Designing a minibinder against a bacterial BrnT family toxin

This site on a bacterial BrnT family toxin poses a mixed chemical problem. A largely nonpolar strand offers backbone groups that need hydrogen-bond partners, while a nearby helix presents both charged and greasy side chains. A binder has to suit both surfaces at once.

The target sequence is MEFEWDEPRNELNIQKHGVSFLSAARVFDGPVFTVIENRKDYGEIRYISIGKVEVTELYVVYAVRNRRLRIISARRANRNERRKYREIFP

The 87-residue starting binder is ERIVDIDDDYYAKLVNAELQVRRRSDRRVVGYAQLFPVEDDPDIVERVEIYDPNNRPRAILSGRIDLLNDEEVRAVGRFVVREVLGQ

Backbone model:
């Protein structure tokens, strides 16, 4: 699975959320659940995946372009998101 | 056809490669999951695609699920209820 991102965006995400896009990409090495973000103002389909890196559940937003995952943002999952993840992938 | 209880209002019915979530009161399908088993074992699923009753995709689960384990089937059923019905 191949990933890409805008490096200035990655730097801003680290400042804002304490999560690098390189770390976020690791969620796809294990179980994830994915929902489709169908907002009409995006002009493209965006996906949200919840997965785990070591002991931390992450919330990763991305688009699929040219068979690559373009990471847009990443943060720690909130309590409700973690509960959903742990119920399906305990 | 195998049935697994989800809660007081819904149950899961496994039919072929589908997990149908049905309301107990009227037995209507309120959402469903397409199940994608691994090559060598039809009871081990590695991908689940979740749809509302109008066939709109709502979610994907990517990970190992054992269809012979009622607790795991129930967990998928509950996930369908939450993602499709907003519960």
């Amino acid at each position: 699975m191949e990933f890409e991102w805008d490096e200035p965006r990655n730097e801003l995400n680290i400042q804002k959320h304490g999560v690098s896009f390189l770390s976020a990409a690791r969620v796809f090495d294990g179980p994830v659940f994915t929902v489709i973000e169908n907002r009409k103002d995006y002009g493209e389909i965006r996906y949200i995946s919840i997965g785990k890196v070591e002991v931390t559940e992450l919330y990763v937003v991305y688009a699929v372009r040219n068979r690559r995952l373009r990471i847009i943002s990443a943060r720690r999952a909130n309590r409700n998101e973690r509960r959903k993840y742990r119920e399906i992938f305990p | 056809e195998r049935i697994v209880d989800i809660d007081d209002d819904y149950y899961a019915k496994l039919v072929n490669a589908e997990l149908q979530v049905r309301r107990r009161s009227d037995r209507r399908v309120v959402g469903y999951a397409q199940l994608f088993p691994v090559e060598d074992d039809p009871d081990i699923v590695e991908r689940v695609e979740i749809y509302d009753p109008n066939n709109r995709p709502r979610a994907i689960l990517s990970g190992r699920i054992d269809l012979l384990n009622d607790e795991e089937v129930r967990a998928v059923g509950r996930f369908v209820v939450r993602e499709v019905l907003g519960q």

All structures and effects described here come from computation, and none has been measured in the lab.

In the starting model, binder strand 6 pairs with the target strand, I60 and S62 making backbone hydrogen bonds to target T34 and V32. Binder P57 rests on target I36, and L61 on target F33 and I88. From binder helix 1, V76 meets target I88 and F79 meets target F33, while R82 and E83 form salt bridges with target E87 and K84. Edited residues are always the binder's. Each variant is built on and compared with the reference, the best design so far, which is initially the starting binder.

The variant V15->E, A59->G, L68->E is predicted to destabilize the complex greatly. Positions 15 and 68 have no lasting target contact before or after, and G59 grazes target T34 and V35 as alanine did. Binder E83 even gains contact with target V35, so the contacts do not explain the loss. Glycine in a strand and charges replacing nonpolar residues may weaken the binder's own fold.

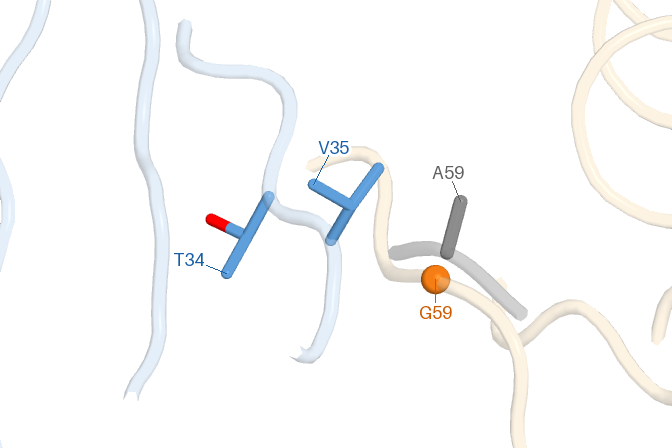
A59->G beside target T34 and V35, with the old side chain gray, the new one orange and target residues blue. Throughout, dashed lines are the polar contacts of just the one model drawn; the text follows the consensus of the predictions, so the two can differ.

Together, V76->T and E83->Q are predicted to destabilize the complex severely. The binder can no longer be placed reliably. Threonine puts a hydroxyl where valine met target I88, and glutamine lacks the charge that paired with target K84; either could be responsible.

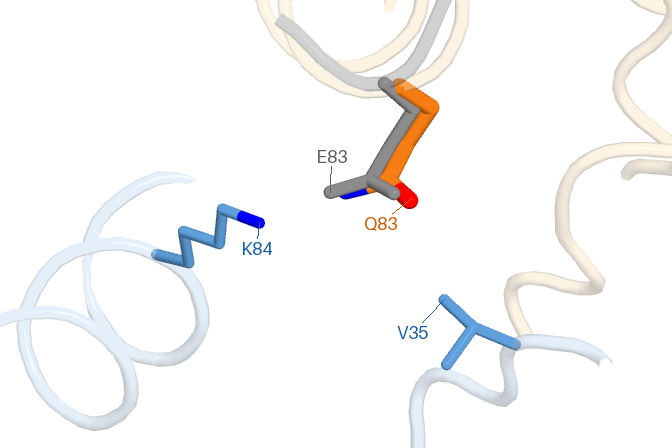
E83->Q near target V35 and K84, overlaid on the reference pose.

A large destabilization is predicted for F36->R, L61->A and S62->P. No dependable pose emerges. Binder F36 had no stable target contact, but alanine removes most of the side chain that reached target F33 and I88. Proline, which has no backbone NH, probably disturbs pairing with target V32.

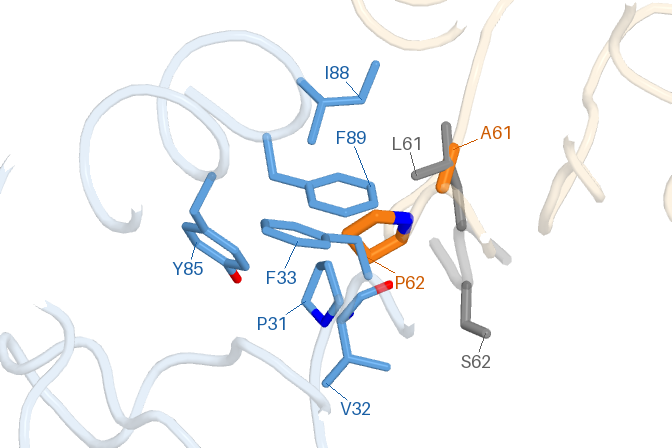
S62->P and L61->A overlaid on the reference pose near target V32, F33 and I88.

R58->W with A59->W is predicted to destabilize the complex. Both positions had only marginal contacts. Now W58 makes a backbone hydrogen bond to target I36, W59 lies against target V35, and binder E83 presses on target K84. However, binder F79 loses target F33, suggesting that the bulky rings gain local contact at the expense of the helix's fit.

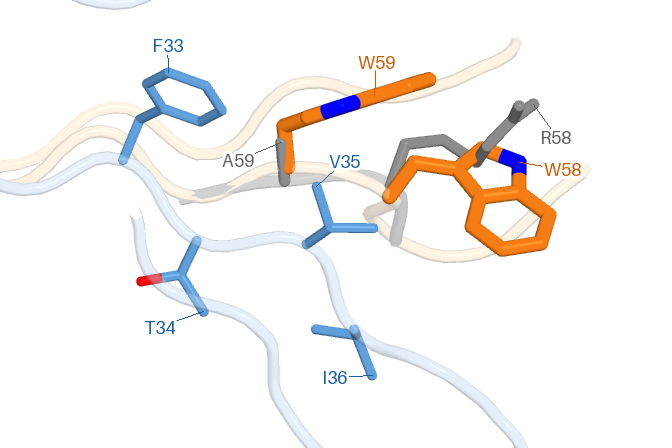
R58->W and A59->W along target F33 to I36.

Combining A75->R, V76->I and E83->K is predicted to destabilize the complex strongly. R75 reaches target P90, where alanine only brushed target E87 and I88, but I76 keeps little of valine's contact with target I88. The salt bridge also disappears, and K83 may be repelled by its former partner, target K84.

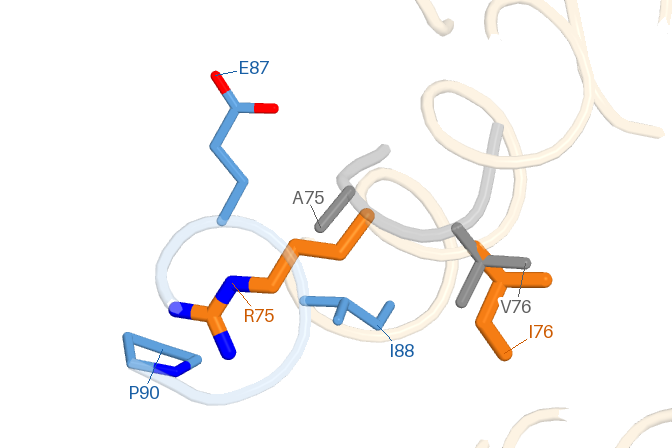
A75->R and V76->I near target E87, I88 and P90.

The pair L61->N and A75->L is predicted to destabilize the complex sharply. The binding pose becomes uncertain. Asparagine brings a polar amide to the nonpolar patch of target F33 and I88, a likely mismatch, and leucine may be too large where alanine sat close to the target helix.

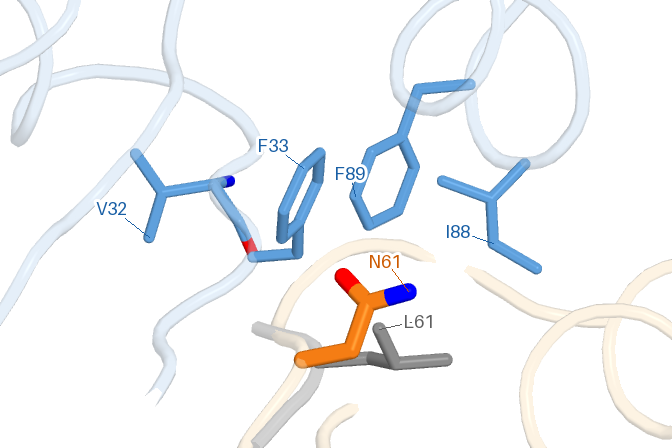
L61->N near target F33 and I88, overlaid on the reference pose.

With L61->H, G63->S and E83->F, the prediction is a much less stable complex. No reliable placement is found. Histidine offers target F33 and I88 a polar ring, serine adds a side chain to a loop skimming target P31 and F89, and phenylalanine cannot form the salt bridge to target K84.

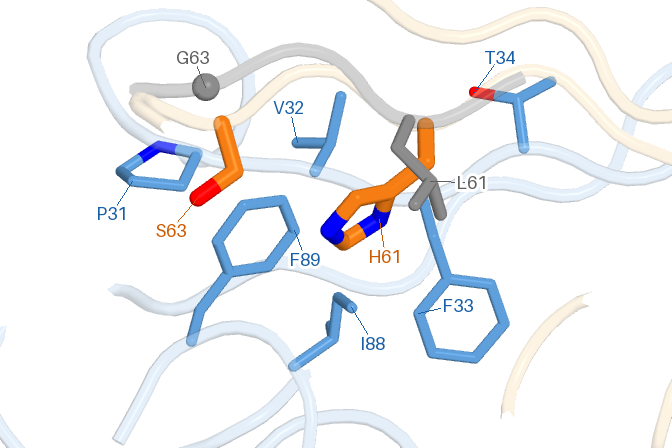
L61->H and G63->S overlaid on the reference pose near target P31, F33, I88 and F89.

R58->V, L61->F and G63->I are predicted to destabilize the complex heavily. The model cannot settle on a pose, although all the new side chains are nonpolar. R58 had only light contacts. Shape may be the trouble, with a rigid ring against target F33 and I88 and a branched residue replacing the flexible glycine beside target P31.

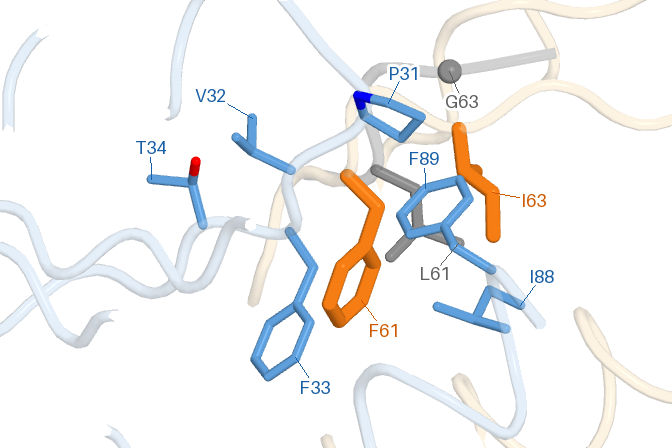
L61->F and G63->I overlaid on the reference pose near target P31, F33, I88 and F89.

For A59->T, I60->Q and E83->P, the predicted destabilization is again large. The pose is unreliable. Glutamine could in principle keep the backbone bond to target T34, though it favors strands less than isoleucine, and threonine adds bulk near target V35. Proline removes the charge facing target K84 and probably distorts helix 1.

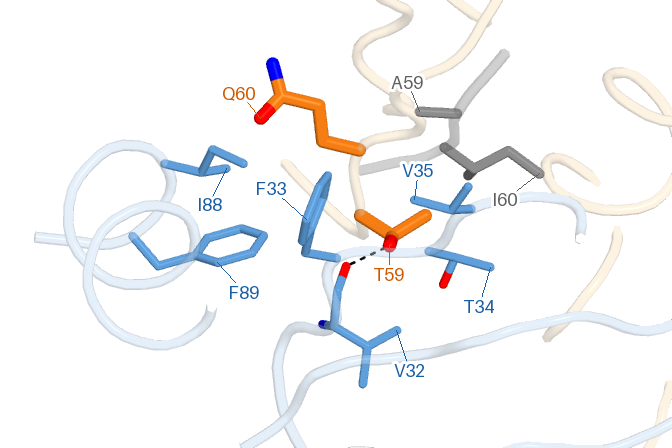
I60->Q and A59->T beside target V32 to V35.

The edits A59->G, A75->I and R82->Y are predicted to destabilize the complex markedly. The binder has no well-defined position. Glycine may loosen the strand beside target T34 and V35, isoleucine may crowd target I88, and tyrosine gives up the salt bridge to target E87. This variant cannot separate those effects.

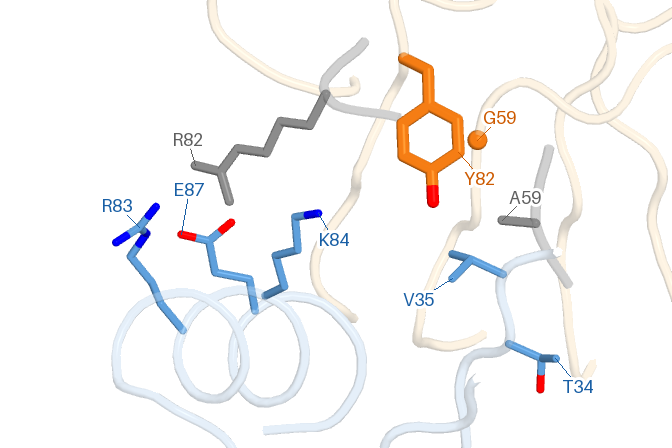
R82->Y and A59->G overlaid on the reference pose near target T34, V35, K84 and E87.

N55->G, S62->N and R82->Y are predicted to stabilize the complex. This variant becomes the reference. N62 keeps the backbone bond to target V32 and also nestles against that residue. Y82 trades the salt bridge with target E87 for contact with target K84, whose long hydrocarbon stem can suit an aromatic ring. Position 55 stays clear of the target. In this model binder R58 also makes a backbone bond to target I36, and F79 reaches target K84. No single edit can take the credit, but tyrosine at 82 is evidently tolerated.

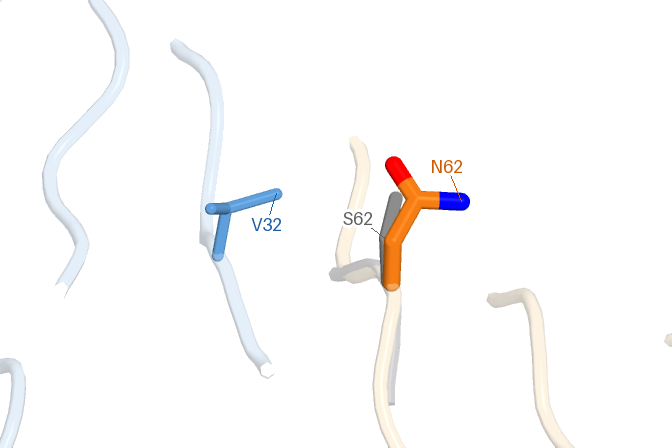
S62->N beside target V32.

R58->P, Y82->Q and E83->M are predicted to destabilize the complex substantially. No trustworthy pose remains. Proline may break the strand pairing at target I36, while the helix edits remove both the ring and the negative charge that engaged target K84.

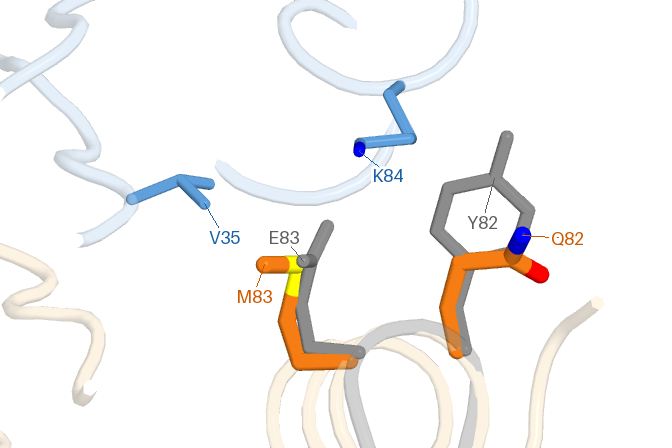
Y82->Q and E83->M near target V35 and K84, overlaid on the reference pose.

Introducing A59->Q and L61->K is predicted to destabilize the complex greatly. The binder's placement is in doubt. Lysine would bring a charge against target F33 and I88, where shedding its water is probably costly, and glutamine needs more room than alanine beside target T34 and V35.

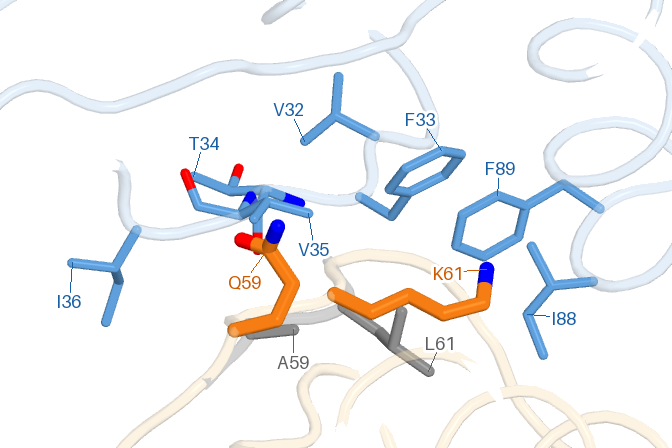
L61->K and A59->Q overlaid on the reference pose near target F33, T34, V35 and I88.

A steep drop in stability is predicted for L61->Y, F79->L and Y82->S. The pose is poorly defined. Tyrosine may not fit leucine's space by target F33 and I88. The helix also loses aromatic surface, both at 79, which met target F33 and K84, and at 82, which met target K84.

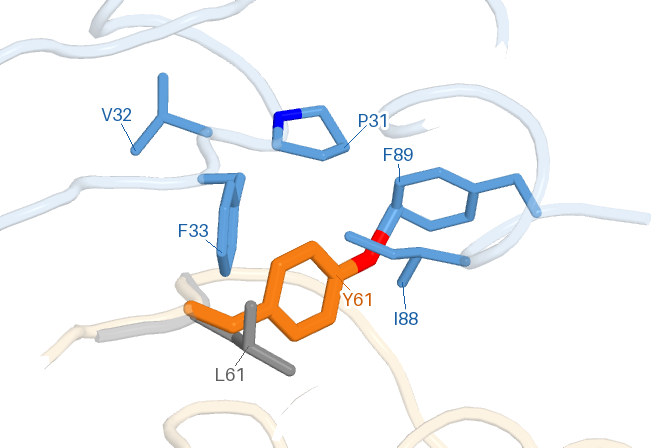
L61->Y near target F33, I88 and F89.

R58->G, A59->V and N62->Y are predicted to destabilize the complex severely. No convincing pose is obtained. All lie on the pairing strand: glycine may slacken the end bonded to target I36, while valine and tyrosine may crowd target V35 and V32.

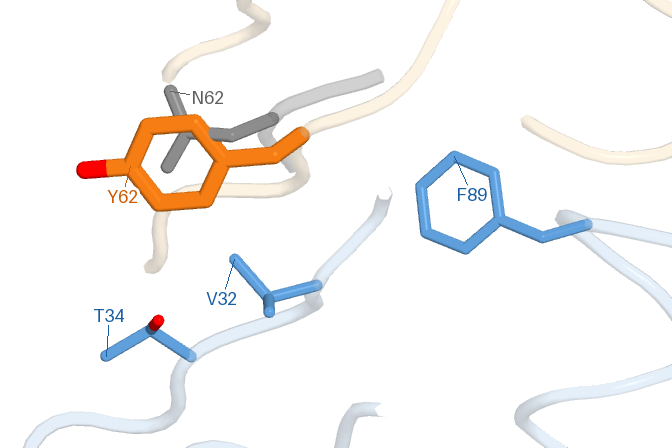
N62->Y near target V32, T34 and F89, overlaid on the reference pose.

The combination R58->K, I60->V and N62->P is predicted to destabilize the complex strongly. The pose is again uncertain. Lysine and valine are conservative replacements that could keep the backbone bonds to target I36 and T34. Proline opposite target V32 is the likeliest cause, consistent with the earlier variant carrying it.

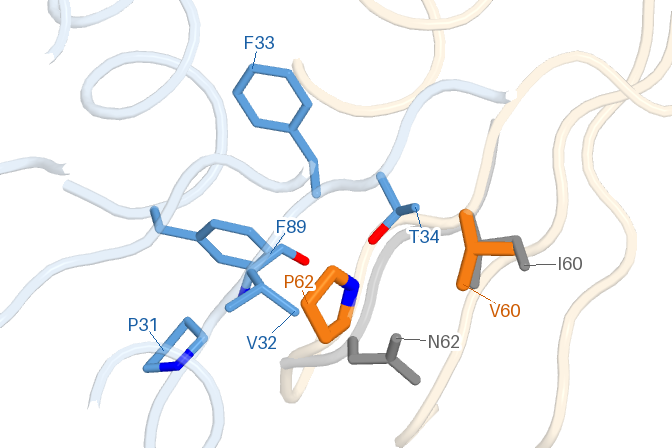
N62->P and I60->V overlaid on the reference pose near target V32, F33 and T34.

D9->R with L61->I is predicted to stabilize the complex. Both edits carry forward into the new reference. Leucine met target F33 and I88, whereas isoleucine meets target I88 and F89. Binder F79 gains contact with target I88 as binder A75 and V76 ease away from it. Isoleucine is equally nonpolar and well suited to strands, so its shape may allow a better fit. Position 9 has no lasting target contact, but an indirect contribution from its charge reversal cannot be excluded.

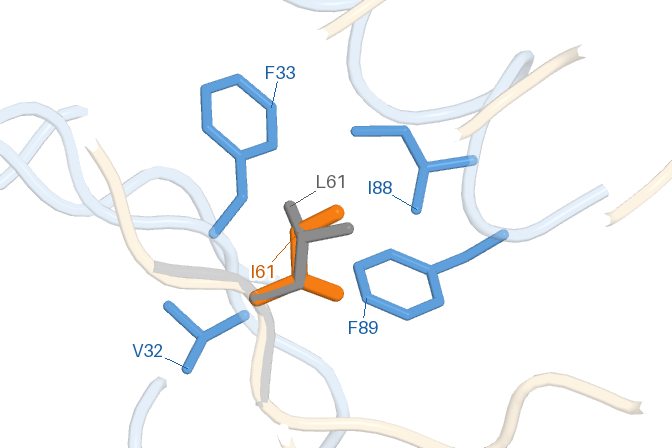
L61->I among target V32, F33, I88 and F89.

I61->F and A75->I are predicted to destabilize the complex heavily. The binder loses its well-defined pose. Both edits add bulk near target I88, and phenylalanine replaces the branched side chain that also reached target F89. Crowding is plausible, as each substitution appeared in an earlier unfavorable variant.

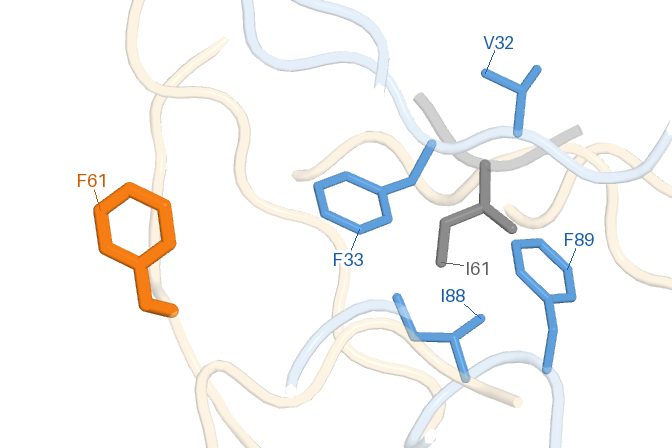
I61->F near target F33, I88 and F89, overlaid on the reference pose.

The best design overall carries D9->R, N55->G, L61->I, S62->N and R82->Y. It is predicted to form a far more stable complex than the starting binder, and its interface is modelled with confidence.

Its sequence is ERIVDIDDRYYAKLVNAELQVRRRSDRRVVGYAQLFPVEDDPDIVERVEIYDPNGRPRAIINGRIDLLNDEEVRAVGRFVVYEVLGQ

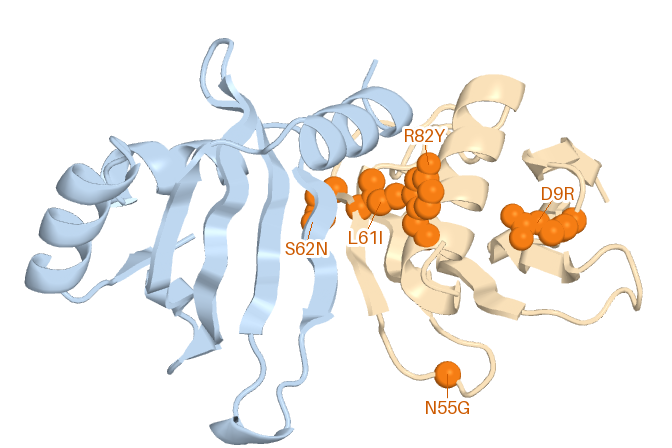
The final complex, with the target pale blue, the binder pale orange and side chains that differ from the start as orange spheres.

The predictions favor a binder with a regular strand whose positions 58, 60 and 62 make backbone bonds to target I36, T34 and V32, with asparagine at 62 adding contact with V32. Position 61 appears to need a branched aliphatic side chain, with isoleucine against target I88 and F89 in the best design. On the helix, the favored set is phenylalanine at 79 against target F33 and I88, tyrosine at 82 against target K84, and glutamate at 83 touching target V35 and pairing with K84. The salt bridge to target E87 appears dispensable.

The predictions disfavor proline or glycine in the pairing strand, replacing alanine at 59 or 75, adding a side chain at 63, placing small, polar, charged or aromatic residues at 61, and removing the negative charge at 83. Because every variant combines edits, these are recurring patterns and do not establish the effect of any single substitution.